The starting design was an antibody Fv directed against a copper chaperone from Acetobacteraceae. All structures and binding effects described here were predicted by computation, and none was measured in the laboratory.

Target sequence: MMRFTIENMNCGGCAKGVTATVKAADPSAEIEVQLDRKEITVSGGRTDSDALRGALQAAGWKAETAPA

Starting design: VH: EVQLVESGGGLVQPGGSLRLSCAASGFTFSDSWMNWVRQAPGKGLEWVGEIRPKSDSGTTHYAESVKGRFTISRDDSKNSLYLQMNSLKTEDTAVYYCARDPPFSLEGISEEELKAPWGQGTTVTVSS VL: DIVMTQTPLSLSVTPGQPASISCKSSQSLSYPQGKDFLNWVLQKPGQSPQRLIYEASNRDSGVPDRFSGSGSGTDFTLKISRVEAEDVGVYYCMQTLEGLTFGQGTKLEIK

Residues are numbered sequentially along each chain. HC and LC mark the binder's heavy and light chains, and unmarked residues belong to the target.

The Fv sat over the target helix that begins at G12. HC W33 lay against G12, A15 and K16, HC D101 formed a salt bridge with K16, and HC F104, L106 and I109 followed the helix from G17 to A24. On one flank, CDR-H2 met the strand residue V33. On the other, CDR-L1 reached N8, G13, C14 and A59 through W61, while CDR-L3 held C11 through G13.

## Candidate 1: LC Y31→M

The CDR-L1 swap LC Y31→M was predicted to leave binding essentially unchanged. Tyrosine had rested against N8, C14 and W61, whereas methionine kept only W61, which LC Q33 now also touched. Covering this tryptophan may have mattered more than the other contacts. The starting design remained the parent sequence.

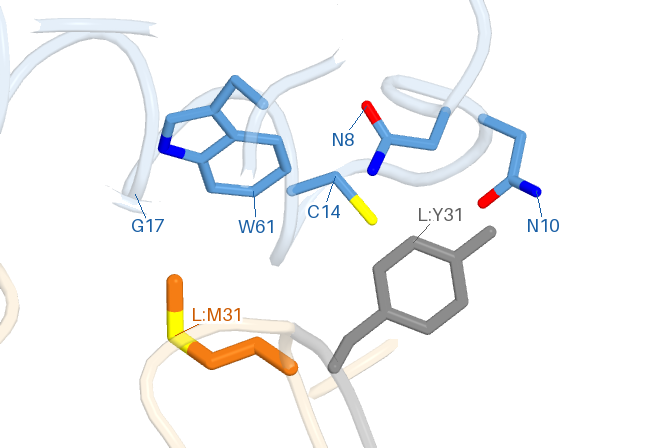
LC Y31→M, with the old side chain in gray, the new one in orange, and target residues N8, N10, C14, G17 and W61 in blue. In every panel, a dashed line is a polar contact in that particular model; the text counts only contacts that most of the models share.

## Candidate 2: LC Y31→F

With LC Y31→F applied, modelled binding was maintained. Without its hydroxyl, the ring exchanged N8 and C14 for G17 but stayed on W61. All three residues tried here touched W61, suggesting that a sizeable, largely nonpolar side chain sufficed. The swap was not kept.

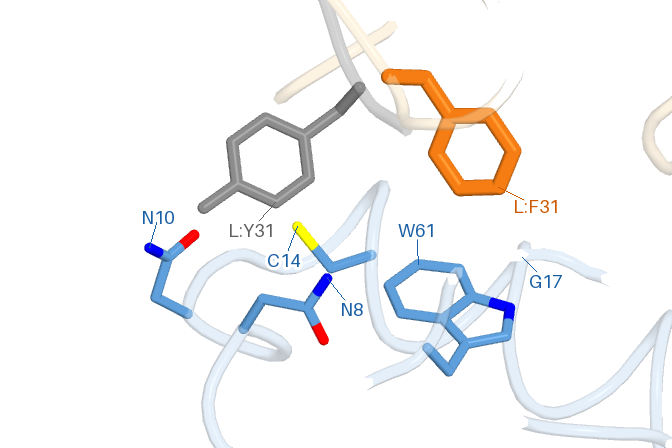
LC Y31→F, shown with target residues N8, N10, C14, G17 and W61.

## Candidate 3: HC D56→V

The HC D56→V variant, altered in CDR-H2, was predicted to perform better than the parent sequence. Both residues packed against V33, so the gain came without a new partner. Valine probably suited this nonpolar strand residue better than a carboxylate, which is costly to withdraw from water. This candidate became the parent sequence.

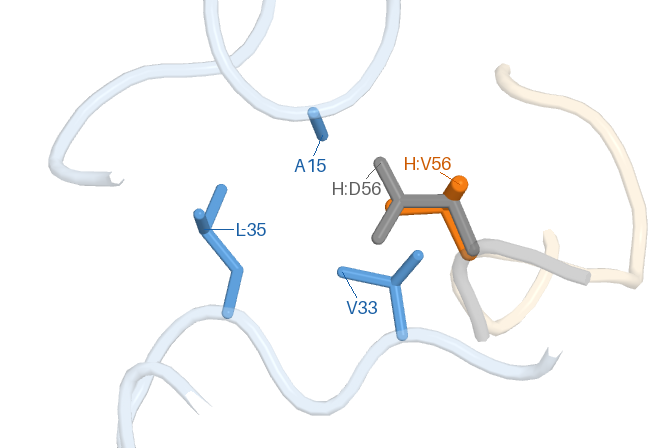
HC D56→V, shown with target residues A15, V33 and L35.

## Candidate 4: HC S32→N

Once HC S32→N was introduced in CDR-H1, the Fv was expected to bind much as before. Although adjacent to HC W33, neither serine nor asparagine made a lasting contact with the target, consistent with a neutral exchange of small polar residues. The parent sequence was retained.

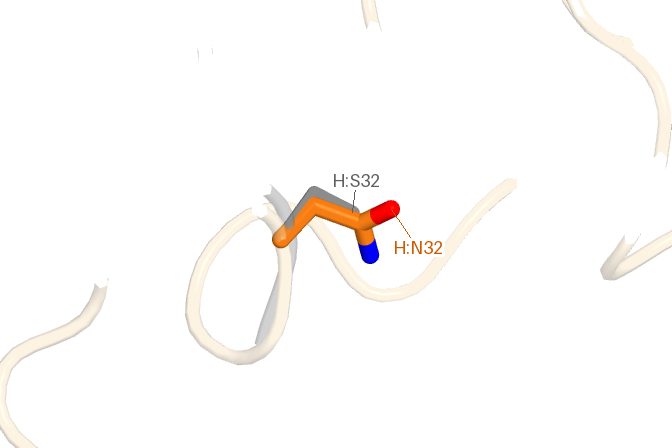
HC S32→N, with no target residue near enough to be drawn.

## Candidate 5: HC R52→S

When HC R52→S was evaluated, it came out behind the parent sequence in predicted binding. This CDR-H2 arginine had only grazed G12 and L35, and serine made no steady contact. Such marginal contacts did not readily explain the loss, although the long side chain may have filled space at the rim or supported neighbouring binder residues. Arginine was kept.

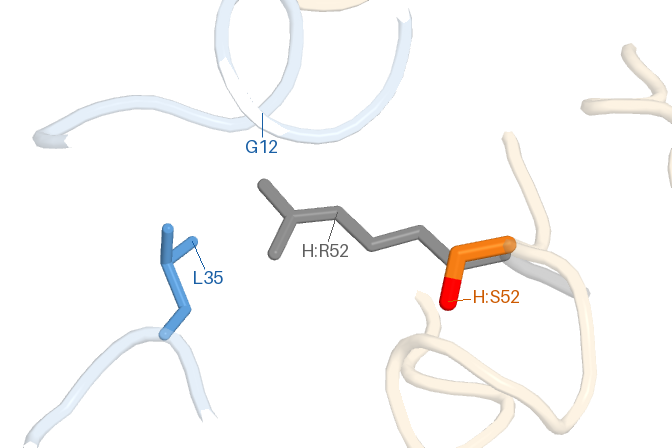
HC R52→S, shown with target residues G12 and L35.

## Candidate 6: HC G108→E

In CDR-H3, HC G108→E left computed binding about where it was. Neither residue engaged the target. Elsewhere, relative to the parent sequence, HC W33 gained contact with G12 and HC L106 lost contact with T21, shifts that may have offset each other. The swap was set aside.

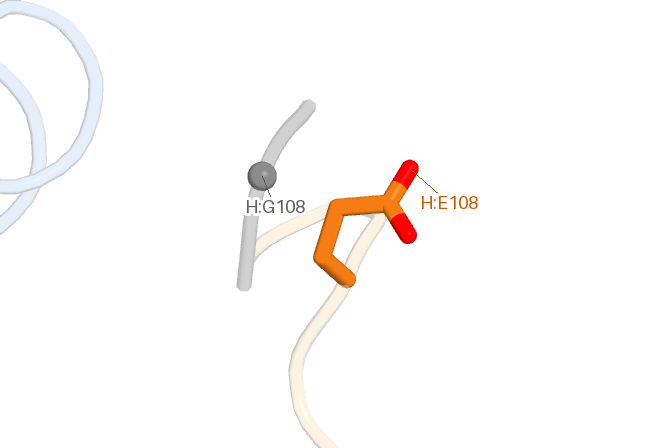
HC G108→E, with no target residue within drawing distance.

## Candidate 7: LC L97→I

With LC L97→I in CDR-L3, predicted affinity was preserved. Like leucine, isoleucine lay against C11 and formed a backbone-to-backbone hydrogen bond with G13. Moving the side-chain branch apparently made little difference at the start of the helix, and the parent sequence stood.

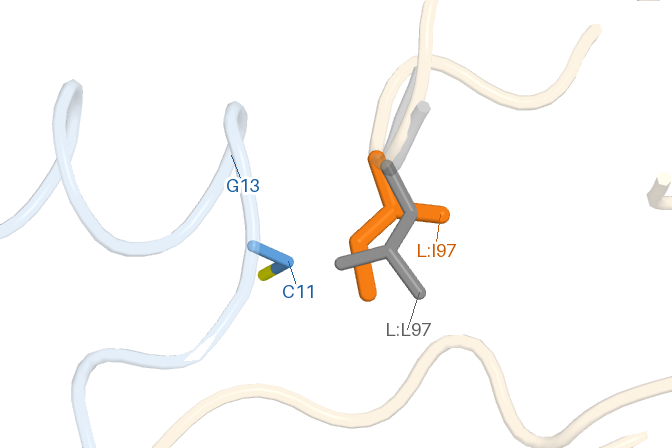
LC L97→I, shown with target residues C11 and G13.

## Candidate 8: LC Q33→R

The CDR-L1 variant LC Q33→R performed on par with the parent sequence in the predictions. Glutamine had rested on A59, and arginine added contact with G60 and a hydrogen bond to the A58 backbone. LC Y31 also gained a hydrogen bond to T21, while HC F104 lost G17. That loss, or the cost of ordering a flexible arginine, may have cancelled the gains. The swap was not carried forward.

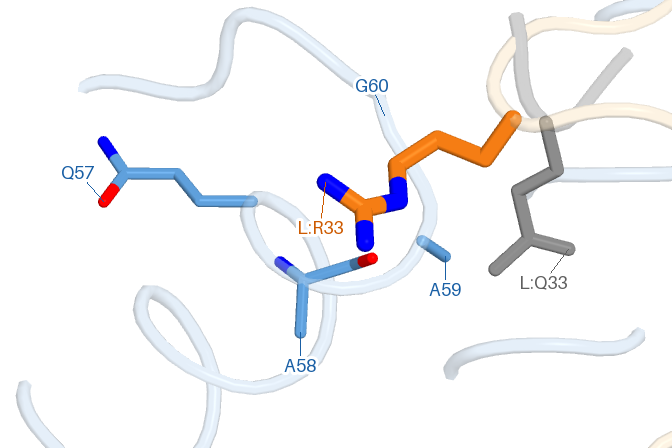
LC Q33→R, shown with target residues Q57, A58, A59 and G60.

## Candidate 9: LC L97→D

After the swap LC L97→D, the Fv was modelled as binding about as tightly as before. Aspartate gave up the packing against C11, and LC Y31 lost W61, but the backbone hydrogen bond with G13 persisted. Together with the isoleucine result, this suggested that the position contributed mainly through its backbone. It also indicated that the contact between LC Y31 and W61 was not essential. Leucine stayed.

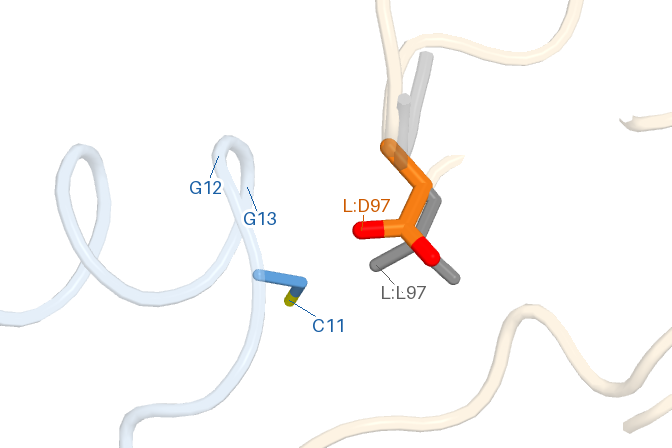
LC L97→D, shown with target residues C11, G12 and G13.

## Candidate 10: HC E107→K

On evaluation, the CDR-H3 charge reversal HC E107→K came out level with the parent sequence in computed binding. Both residues merely brushed A24, and HC V56 picked up A15. The charge here seemed to have no target partner in this pose, and the swap was dropped.

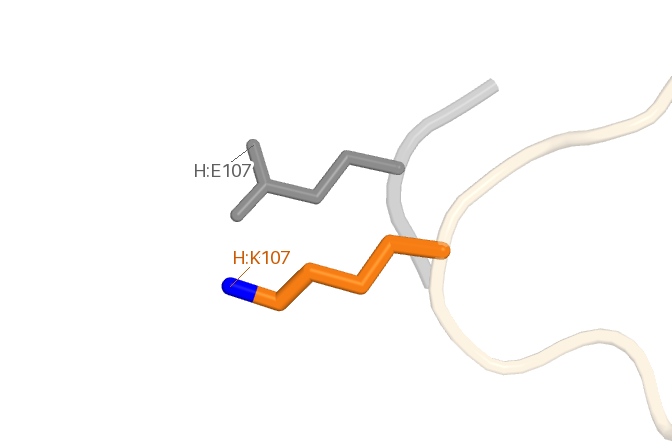
HC E107→K, with no target residue close enough to appear.

## Candidate 11: LC K35→F

The CDR-L1 swap LC K35→F was predicted to strengthen binding greatly. Lysine had made no stable contact, whereas phenylalanine packed against G17 and W61. Glycine leaves a helix surface open to a flat ring, so phenylalanine plausibly filled a nonpolar space between the helix and the tryptophan.

Across the interface, HC V56 gained A15 and L35, HC S57 formed a hydrogen bond with Q34, and HC L106 lost T21, hinting that the whole Fv had settled differently. This candidate, which also carried HC V56, became the parent sequence.

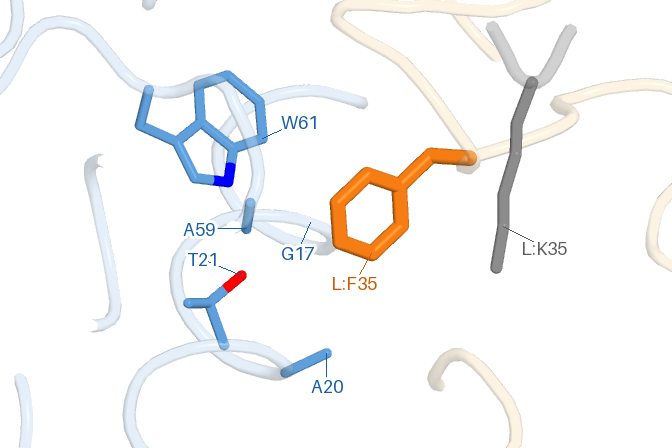
LC K35→F, shown with target residues G17, A20, T21, A59 and W61.

## Candidate 12: LC F37→L

With LC F37→L applied in the same loop, predicted binding fell sharply. Phenylalanine had lain against G13, which leucine scarcely reached. HC V56 lost L35, LC P32 lost G60, and LC Q33 lost the hydrogen bond to the A58 backbone that it made in the parent sequence. New contacts of HC S55 with I31, HC F104 with G13 and HC I109 with A20 did not compensate. The flat ring probably seated the Fv on the glycine as a branched side chain could not, and it was retained.

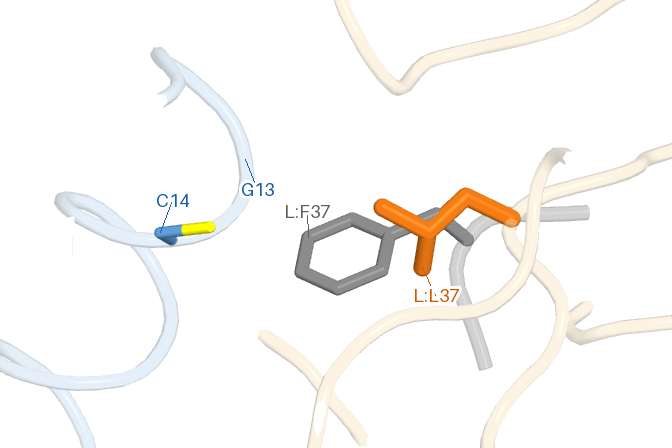
LC F37→L, shown with target residues G13 and C14.

## Candidate 13: HC S57→G

The CDR-H2 variant HC S57→G roughly matched the parent sequence in modelled binding. Glycine lost the hydrogen bond to Q34 and only skimmed V33. That bond was therefore probably worth little, as is common where water can satisfy both partners. The parent sequence was unchanged.

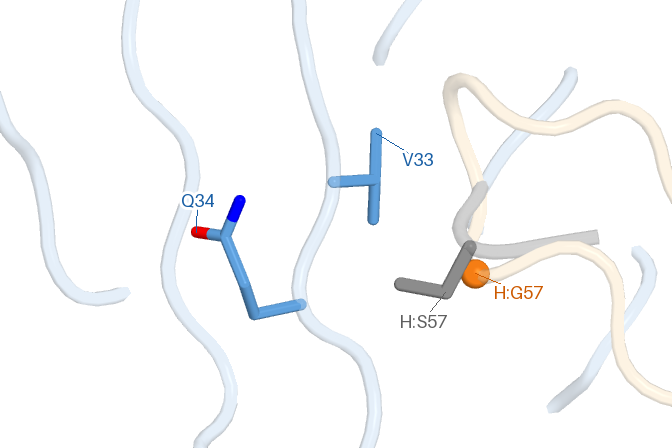
HC S57→G, shown with target residues V33 and Q34.

## Candidate 14: HC I109→G

Once HC I109→G was made in CDR-H3, the Fv was predicted to bind more tightly. Isoleucine had touched A20 and A24 in the starting design but had no steady contact in the parent sequence, and glycine had none either. Nearby, HC E107 now packed against A20 and K23, while HC V56 lost L35. The benefit was presumably indirect, with a smaller, more flexible residue letting the loop approach the helix. The swap was adopted into the parent sequence.

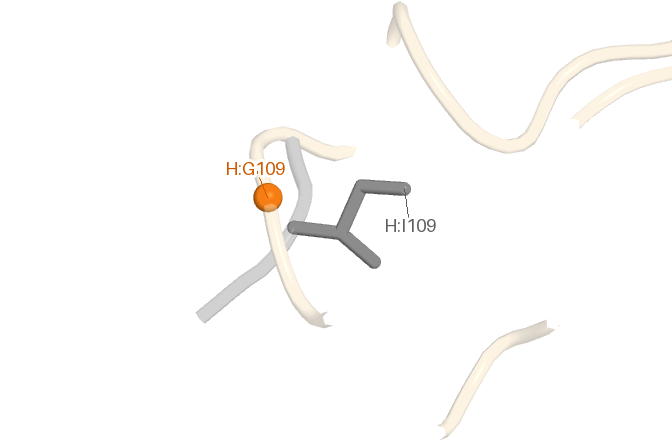
HC I109→G, with no target residue near enough to be shown.

## Candidate 15: LC T96→L

When LC T96→L was tried in CDR-L3, its predicted binding came out even with that of the parent sequence. Threonine and leucine each made only glancing contact with G13, so the added nonpolar bulk apparently found nothing to cover. Threonine was kept.

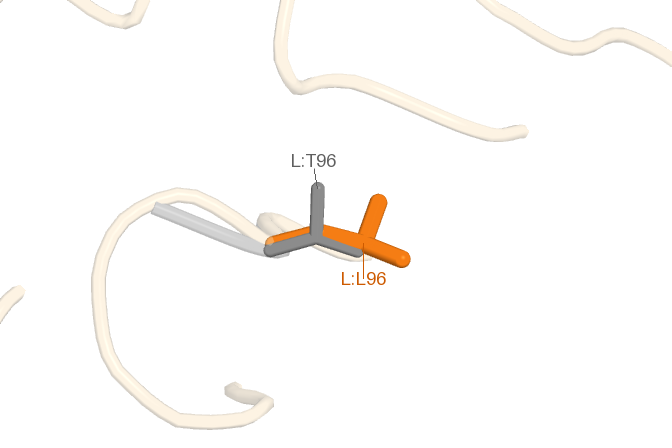
LC T96→L, with no target residue in drawing range.

## Candidate 16: LC Q33→H

In CDR-L1, LC Q33→H left expected binding much as it was. Glutamine had hydrogen-bonded to the A58 backbone and lain against A59 and G60, whereas histidine only grazed A59. Since neither arginine's extra contacts nor histidine's losses shifted the outcome, this position seemed to contribute little. The swap was not kept.

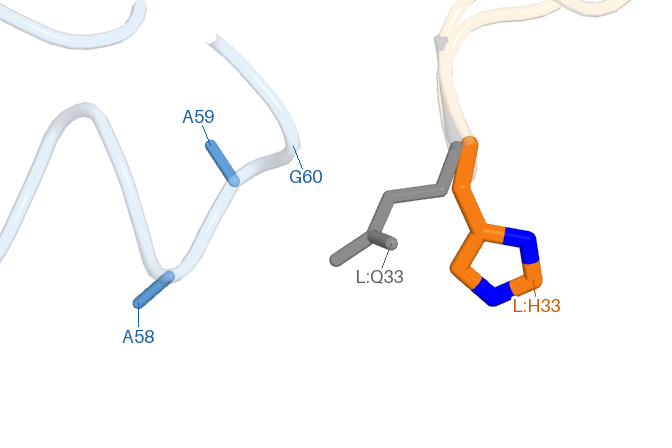
LC Q33→H, shown with target residues A58, A59 and G60.

## The resulting design

The best design was candidate 14, which combined HC D56→V, LC K35→F and HC I109→G. It was predicted to bind far better than the starting design, and its interface was modelled with confidence.

Final design: VH: EVQLVESGGGLVQPGGSLRLSCAASGFTFSDSWMNWVRQAPGKGLEWVGEIRPKSVSGTTHYAESVKGRFTISRDDSKNSLYLQMNSLKTEDTAVYYCARDPPFSLEGGSEEELKAPWGQGTTVTVSS VL: DIVMTQTPLSLSVTPGQPASISCKSSQSLSYPQGFDFLNWVLQKPGQSPQRLIYEASNRDSGVPDRFSGSGSGTDFTLKISRVEAEDVGVYYCMQTLEGLTFGQGTKLEIK

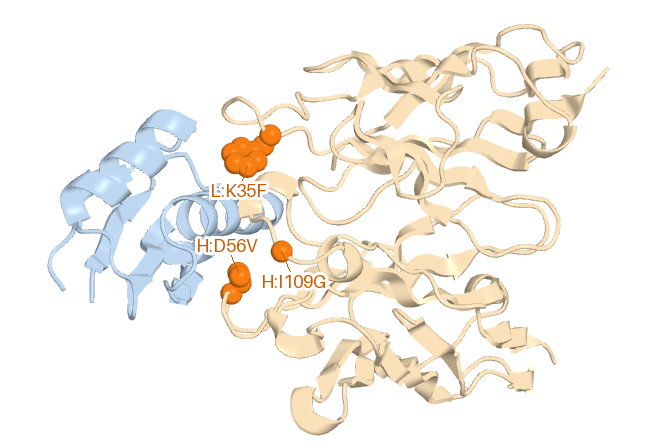
The whole final complex, with the target in pale blue, the binder in pale orange, and side chains that differ from the start as orange spheres.

Above all, the predictions favored aromatic rings against the target's glycine-rich helix: LC F37 on G13, and LC F35 on G17 and W61. They also favored a small nonpolar residue at HC 56, facing V33 and A15, and glycine at HC 109, probably to let CDR-H3 settle. HC W33 on the helix, the HC D101 salt bridge to K16 and the backbone hydrogen bond from HC S55 to V33 were present in both the starting and final designs, although those positions were never varied.

The predictions argued against replacing the LC 37 ring with leucine, shortening HC R52 to serine, or keeping the original charged residues at HC 56 and LC 35. LC 97 accepted both nonpolar and acidic side chains while its backbone bond to G13 held. LC 31, LC 33 and HC 57 also tolerated the swaps tried, so contacts gained or lost there were a poor guide to predicted affinity.